The starting design is a nanobody that sits sideways against its target, a DUF1902 domain-containing protein from Enterobacterales, using its framework as well as its CDR loops.

Target: MGVVITRIEAFVVNVIHDDMWIAECDELGLVTEAKTYDELTEKVWEIAPELYEINGLGDHSEVFRLKFVQEQSSDSRVAL

Starting nanobody: EVQLVESGGGLVQAGGSLRLSCVASGISISDSRLAWYRQPPGNERDWVATILGKKTAYADSVKGRFTVSRDNAKNTLYLQMNSLEPEDTATYYCWDYTNKIWGQGTLVTVSS

This is the structural model for those sequences.
Amino acid sequence: MGVVITRIEAFVVNVIHDDMWIAECDELGLVTEAKTYDELTEKVWEIAPELYEINGLGDHSEVFRLKFVQEQSSDSRVAL
Amino acid sequence: EVQLVESGGGLVQAGGSLRLSCVASGISISDSRLAWYRQPPGNERDWVATILGKKTAYADSVKGRFTVSRDNAKNTLYLQMNSLEPEDTATYYCWDYTNKIWGQGTLVTVSS
């Protein structure tokens, strides 16, 4: 049977700044927003363990990783 | 055509209770990953609760006071809010993760 290993998964959290900071993670079904990036990451970590469990991916005792990704282009601010 | 319509908001005194409804059309609510969010005046939208199948999850600020549920026959999502506090004052939205659709929102005002 061997050693039971806690699965470590990195989920992609897409970060957008549009009036406020917005985070989305489709695999977790997560959406949240905040006035600052620091508040955003705090809210994401507040929510993510609950969503990890409710989606049947594991339980609160498991370690999982989040990769926060924000793309910007040289002309992304023109339309804002 | 997917639509979410919230209702049941209003003025309620602190300590009171209120039940919000979110009626879905164009989707089956039983197949959807759904959530309640709220936007306090002058602030950003905050997660309140999520339901997937028989499982539910809640923000710490509402645990023990709010209950999310669904009625598949009516294609309706509910949020039962008890022991309301002035800080619960917000526009409440339902959210469908699959179609990335927000409802129009329903305003809840909790007075002291």

Residues are numbered sequentially along each chain, not by an antibody scheme. Every structure and binding outcome here is a computer prediction, with nothing measured.

The binder's Y37, W95 and W102 gather around V31 on a target strand, and Y37 and R45 hydrogen-bond to that strand's backbone. The binder's W47, T50, L52 and K55 lie along a target helix bearing I47, L51 and I54. Salt bridges flank these patches, including those from binder K100 to target E24 and D26. Each round is compared with the baseline, the best design so far.

What does L52I, in CDR2, do? It is predicted to strengthen binding and becomes the baseline. Isoleucine rests against the target's I54 and N55 just as leucine does, and binder A57 now reaches I54 too. Branching nearer the backbone may let CDR2 settle more snugly on the helix.

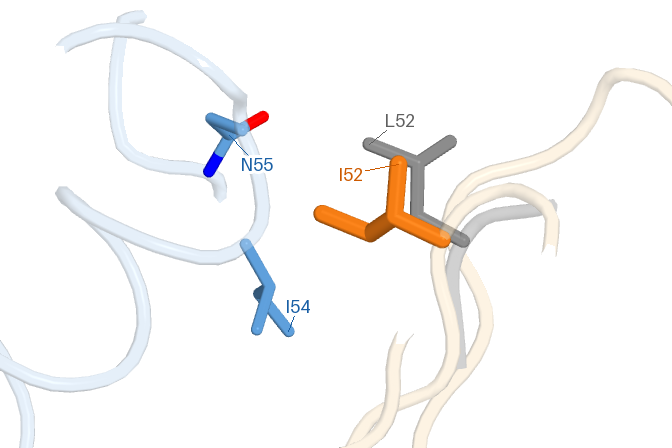
L52I beside target I54 and N55, with the old side chain gray, the new one orange and target residues blue. Only one of the repeated predictions is pictured each time, with dashes for its possible hydrogen bonds; the text goes by what most predictions agree on, which may be fewer bonds.

How does R33N/T50I, in CDR1 and CDR2, fare? It scores far below the baseline. In the baseline, R33 hydrogen-bonds to target N55 and the backbone of D26 and E27, while T50 meets target L51 and I54. The variant cannot be placed reliably, so lost reach at 33 and crowding at 50 are only possibilities.

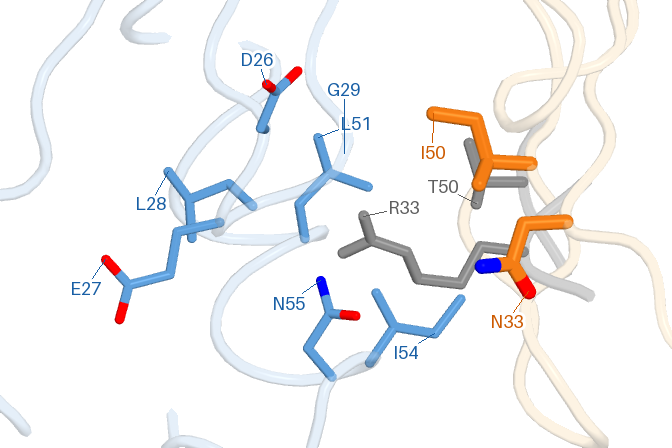
R33N/T50I with target D26, E27, L51, I54 and N55.

What about T56W in CDR2? The model finds it less likely to bind. Tryptophan only grazes target I54, as threonine does. Binder E44 gains a hydrogen bond to the backbone of target K35, but R33 loses its bond to N55, and T50 and A57 lose I54. The large ring may unsettle its neighbours while adding little itself.

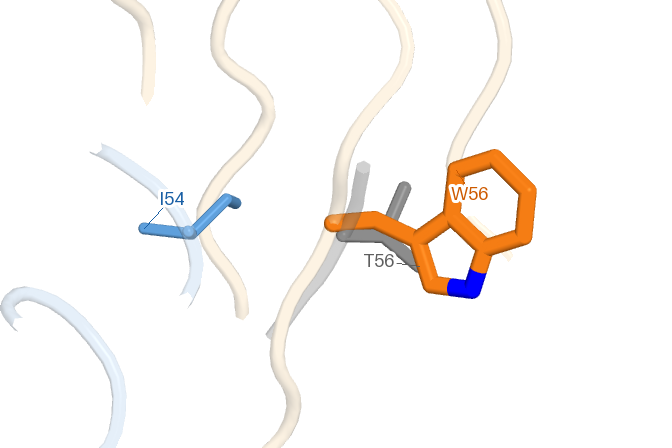
T56W near target I54.

What happens with Y97F in CDR3? The score is about level, and the baseline stays. Phenylalanine keeps contact with target G29 and L30 but gives up V31 and tyrosine's hydrogen bond to the G29 backbone, while binder K100 gains contact with target E24. That hydrogen bond appears dispensable.

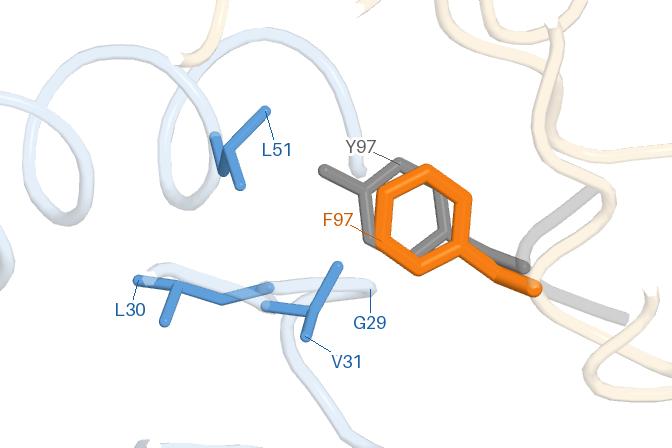
Y97F with target G29, L30, V31 and L51.

How does R33T/I52H compare? Predicted binding weakens sharply, and no dependable bound arrangement emerges. Threonine is probably too short for arginine's hydrogen bonds, and histidine puts a polar ring where isoleucine meets target I54 and N55. Either swap, or both, could be responsible.

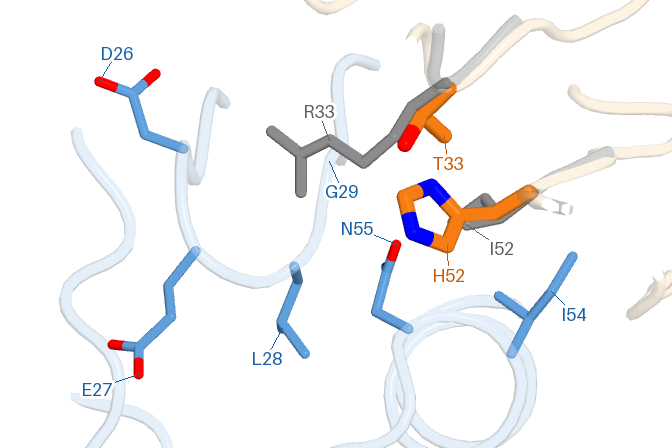
R33T/I52H with target D26, E27, I54 and N55.

What comes of K54D/Y97S, in CDR2 and CDR3? The pair scores above the baseline, and both swaps are carried forward. Binder position 54 makes no lasting contact as lysine or aspartate. Serine touches only target G29, dropping tyrosine's hydrogen bond and its contacts with L30 and V31. The contacts do not explain the gain, and neither swap can be credited alone.

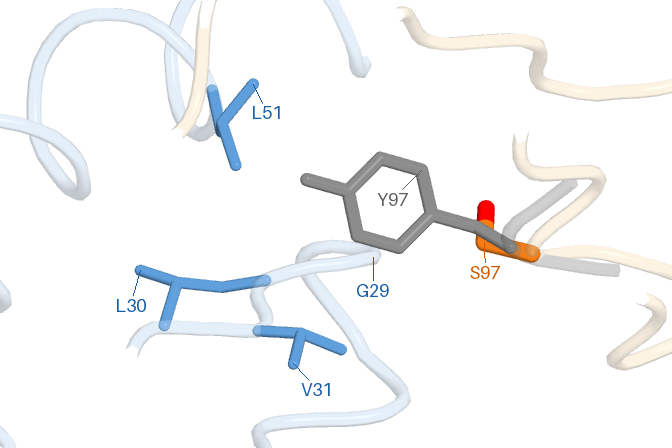
Y97S with target G29, L30, V31 and L51.

What does I52K do? It is predicted to weaken binding. Lysine still lies against target I54 and N55 and even adds a hydrogen bond to N55, while binder R33 takes over from S97 in touching target G29. The new bond may not repay the cost of bringing a charge beside a hydrophobic side chain.

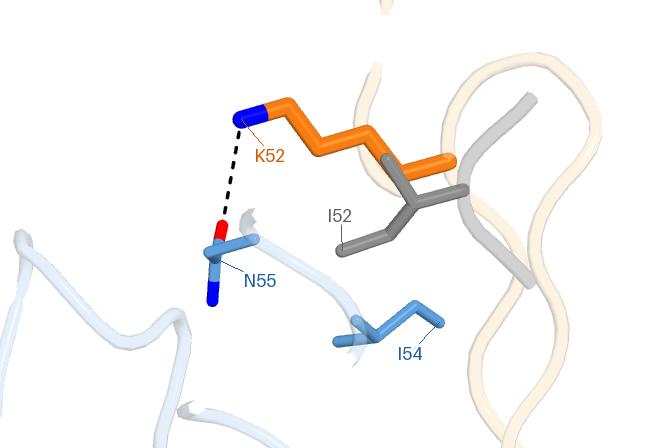
I52K beside target I54 and N55.

And I52S? This scores below the baseline. Serine only brushes target I54 and N55, although binder R33 now leans on N55. The small polar side chain probably leaves uncovered some of the helix that isoleucine buries.

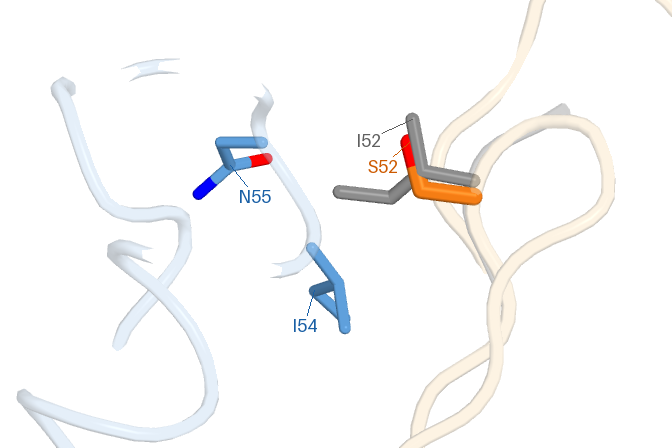
I52S beside target I54 and N55.

How does T56N/S97W fare? By the model, it is less likely to bind. Position 56 remains at the fringe of target I54. Tryptophan spreads beyond serine's G29 contact to target E24, C25, D26, L30 and V31, and binder K100 gains a salt bridge to E24. However, binder R33 loses its bond to the E27 backbone. That loss may matter, and the broader footprint does not make this pair better.

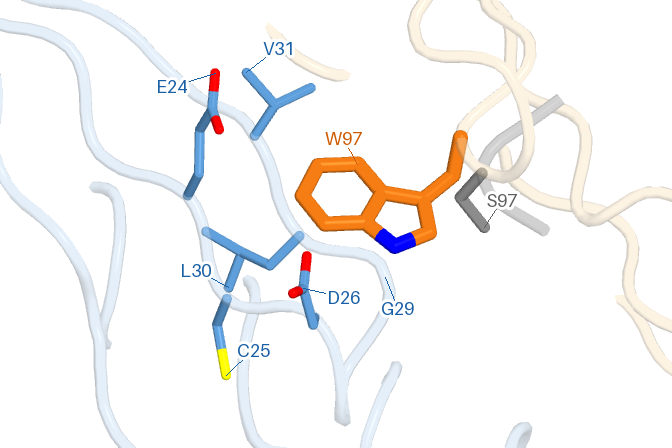
S97W with target E24, C25, D26, G29, L30 and V31.

What about T50Y/T56G, both in CDR2? The score falls far below the baseline, and the model cannot settle on how the variant sits. Tyrosine may be too large for threonine's place against target L51 and I54, or glycine may loosen the loop. The two effects cannot be separated.

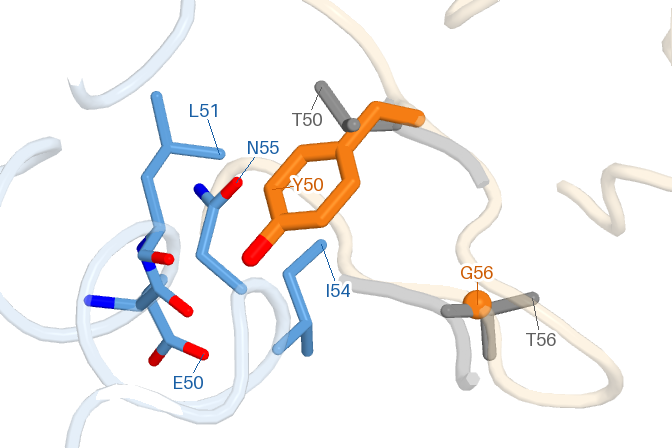
T50Y/T56G laid onto the earlier design's pose, with target E50, L51, I54 and N55.

What happens with S97L/K100Y, both in CDR3? Binding is predicted to be much weaker. Leucine, like serine, touches only target G29. Tyrosine rests on target E24 but forfeits lysine's salt bridge to D26, and binder R33 loses its bond to the E27 backbone. Removing a positive charge from this acidic patch is a plausible cause, though leucine may contribute.

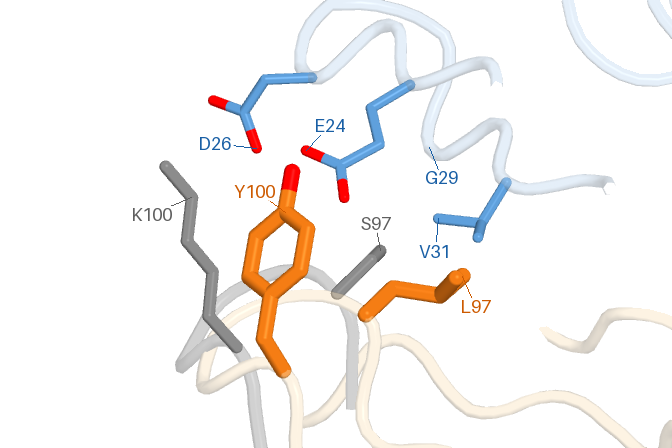
S97L/K100Y with target E24, D26, G29 and V31.

How does I52M compare? It scores far below the baseline. Methionine meets the same target I54 and N55, and binder R33 gains contact with G29, so the contacts do not account for the drop. Given that leucine, lysine and serine also trail isoleucine, its compact branched shape seems to matter beyond hydrophobicity alone.

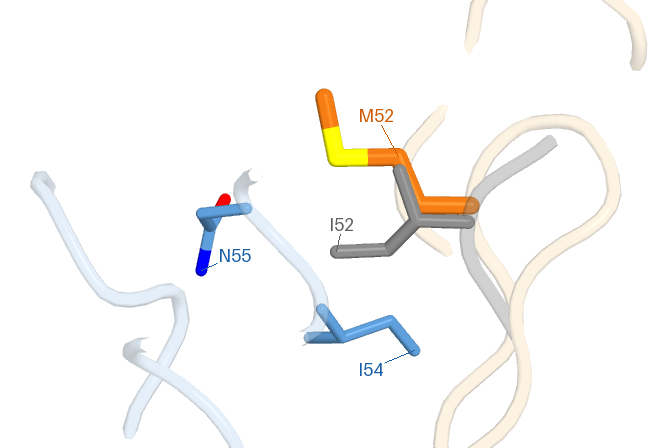
I52M beside target I54 and N55.

What comes of R33F/W95Y, in CDR1 and CDR3? The model rates it far less likely to bind. Phenylalanine lies against target L28, G29 and N55, but cannot donate any of arginine's hydrogen bonds. Tyrosine keeps tryptophan's contact with target V31, and binder K100 gains a salt bridge to E24. The missing hydrogen bonds are a likely cost, though the smaller ring at 95 could also matter.

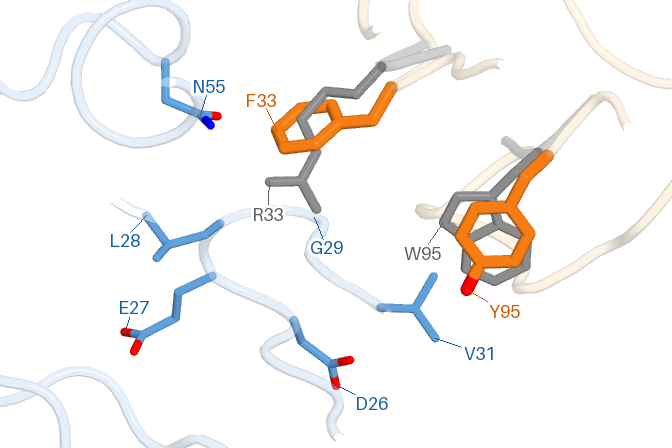
R33F/W95Y with target D26, E27, L28, G29, V31 and N55.

What does R33K/T56I do? It is predicted to strengthen binding, and the pair joins the baseline. Lysine keeps the positive charge and the hydrogen bond to target N55, giving up those to the D26 and E27 backbone. Isoleucine still only skims target I54. Elsewhere, binder A57 reaches target E50, W95 reaches G29, and K100 adds a salt bridge to E24. The interface may be better seated overall, through either swap or both.

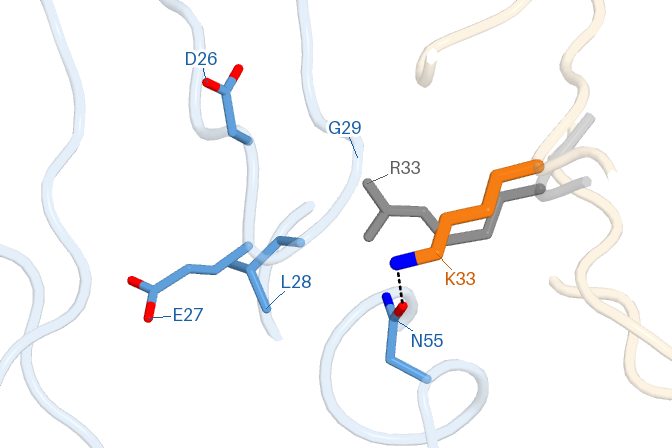
R33K with target D26, E27, L28, G29 and N55.

How does K33G/I56M fare? It lands far below the baseline. Glycine loses the bond to target N55 and makes no persistent contact, while methionine stays marginal to I54. Binder A57 and W95 also lose their new contacts with target E50 and G29. This fits a need for a long, positive side chain at 33, though methionine may share the blame.

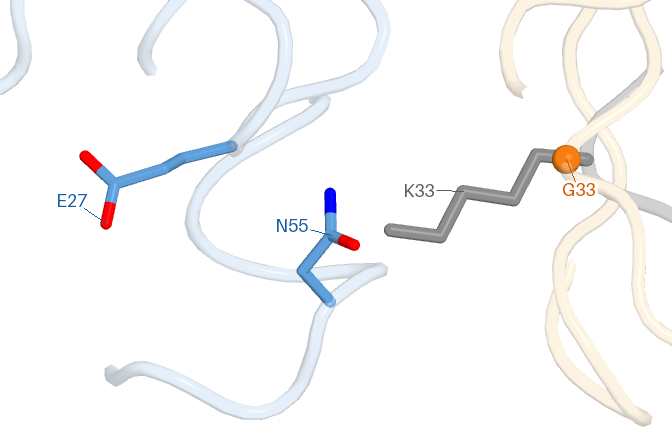
K33G with target E27 and N55.

What about G53N/T98N, in CDR2 and CDR3? Predicted binding is essentially unchanged, and neither swap is kept. Neither position holds a contact with the target before or after, which probably explains the tolerance.

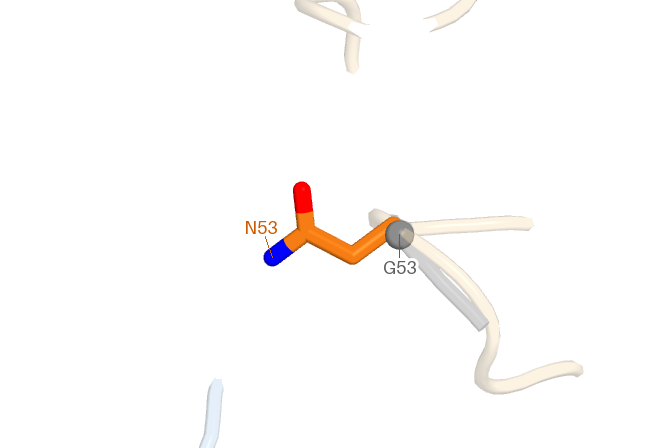
G53N, with no target residue close enough to be drawn.

And S32D/G53N, in CDR1 and CDR2? It scores about the same as the baseline, which stands. Both positions stay clear of the target, with old or new side chains. Binder E44 picks up a salt bridge to target K43, with no evident net benefit.

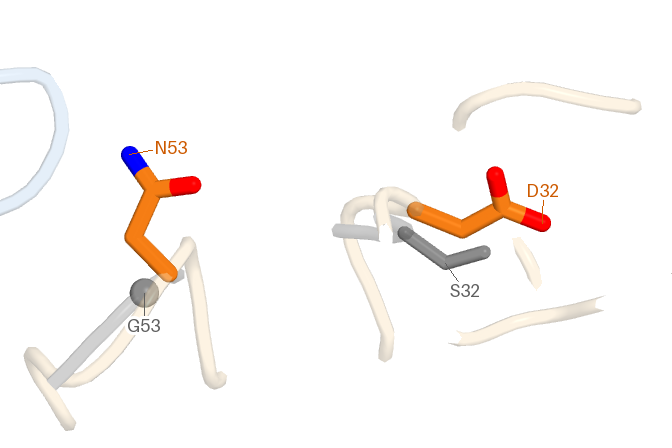
S32D/G53N, with no target residue close enough to be drawn.

The best design overall carries R33K/L52I/K54D/T56I/Y97S. It scores far above the starting nanobody, and the model is moderately confident in its interface.

Final nanobody: EVQLVESGGGLVQAGGSLRLSCVASGISISDSKLAWYRQPPGNERDWVATIIGDKIAYADSVKGRFTVSRDNAKNTLYLQMNSLEPEDTATYYCWDSTNKIWGQGTLVTVSS

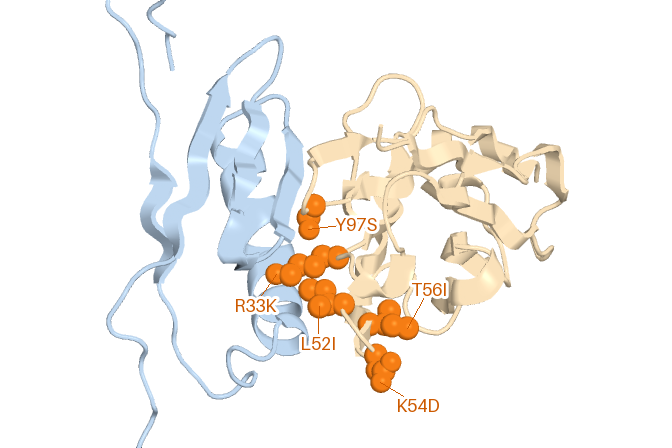
The whole final complex, with the target pale blue, the binder pale orange and the side chains that differ from the start as orange spheres.

The predictions favor a binder that covers the target's strand and helix with close-fitting side chains and matches the charges around them. On the strand, binder Y37, W95 and W102 surround target V31, and R45 pairs with E33. On the helix, binder W47 meets target I47 and E50, while D46 and K63 pair with K43 and E50. Of these binder residues only W95 is varied, and never alone, so their importance is inferred from the structure.

The clearest preference is isoleucine at binder position 52, against target I54 and N55. Position 33 appears to want lysine or arginine, able to hydrogen-bond to target N55. The predictions also favor keeping a small threonine at 50, against target L51 and I54, and a positive lysine at 100, facing E24 and D26, though the evidence at 33, 50 and 100 comes from paired swaps. Serine suffices at 97, isoleucine is accommodated at 56, and positions 32, 53 and 98 tolerate the polar swaps tried.

The model's results argue against short or uncharged residues at 33, added bulk at 50, polar or long flexible side chains at 52, tryptophan at 56 and loss of the charge at 100. On this target, an extra hydrogen bond or a wider footprint is no guarantee of stronger predicted binding.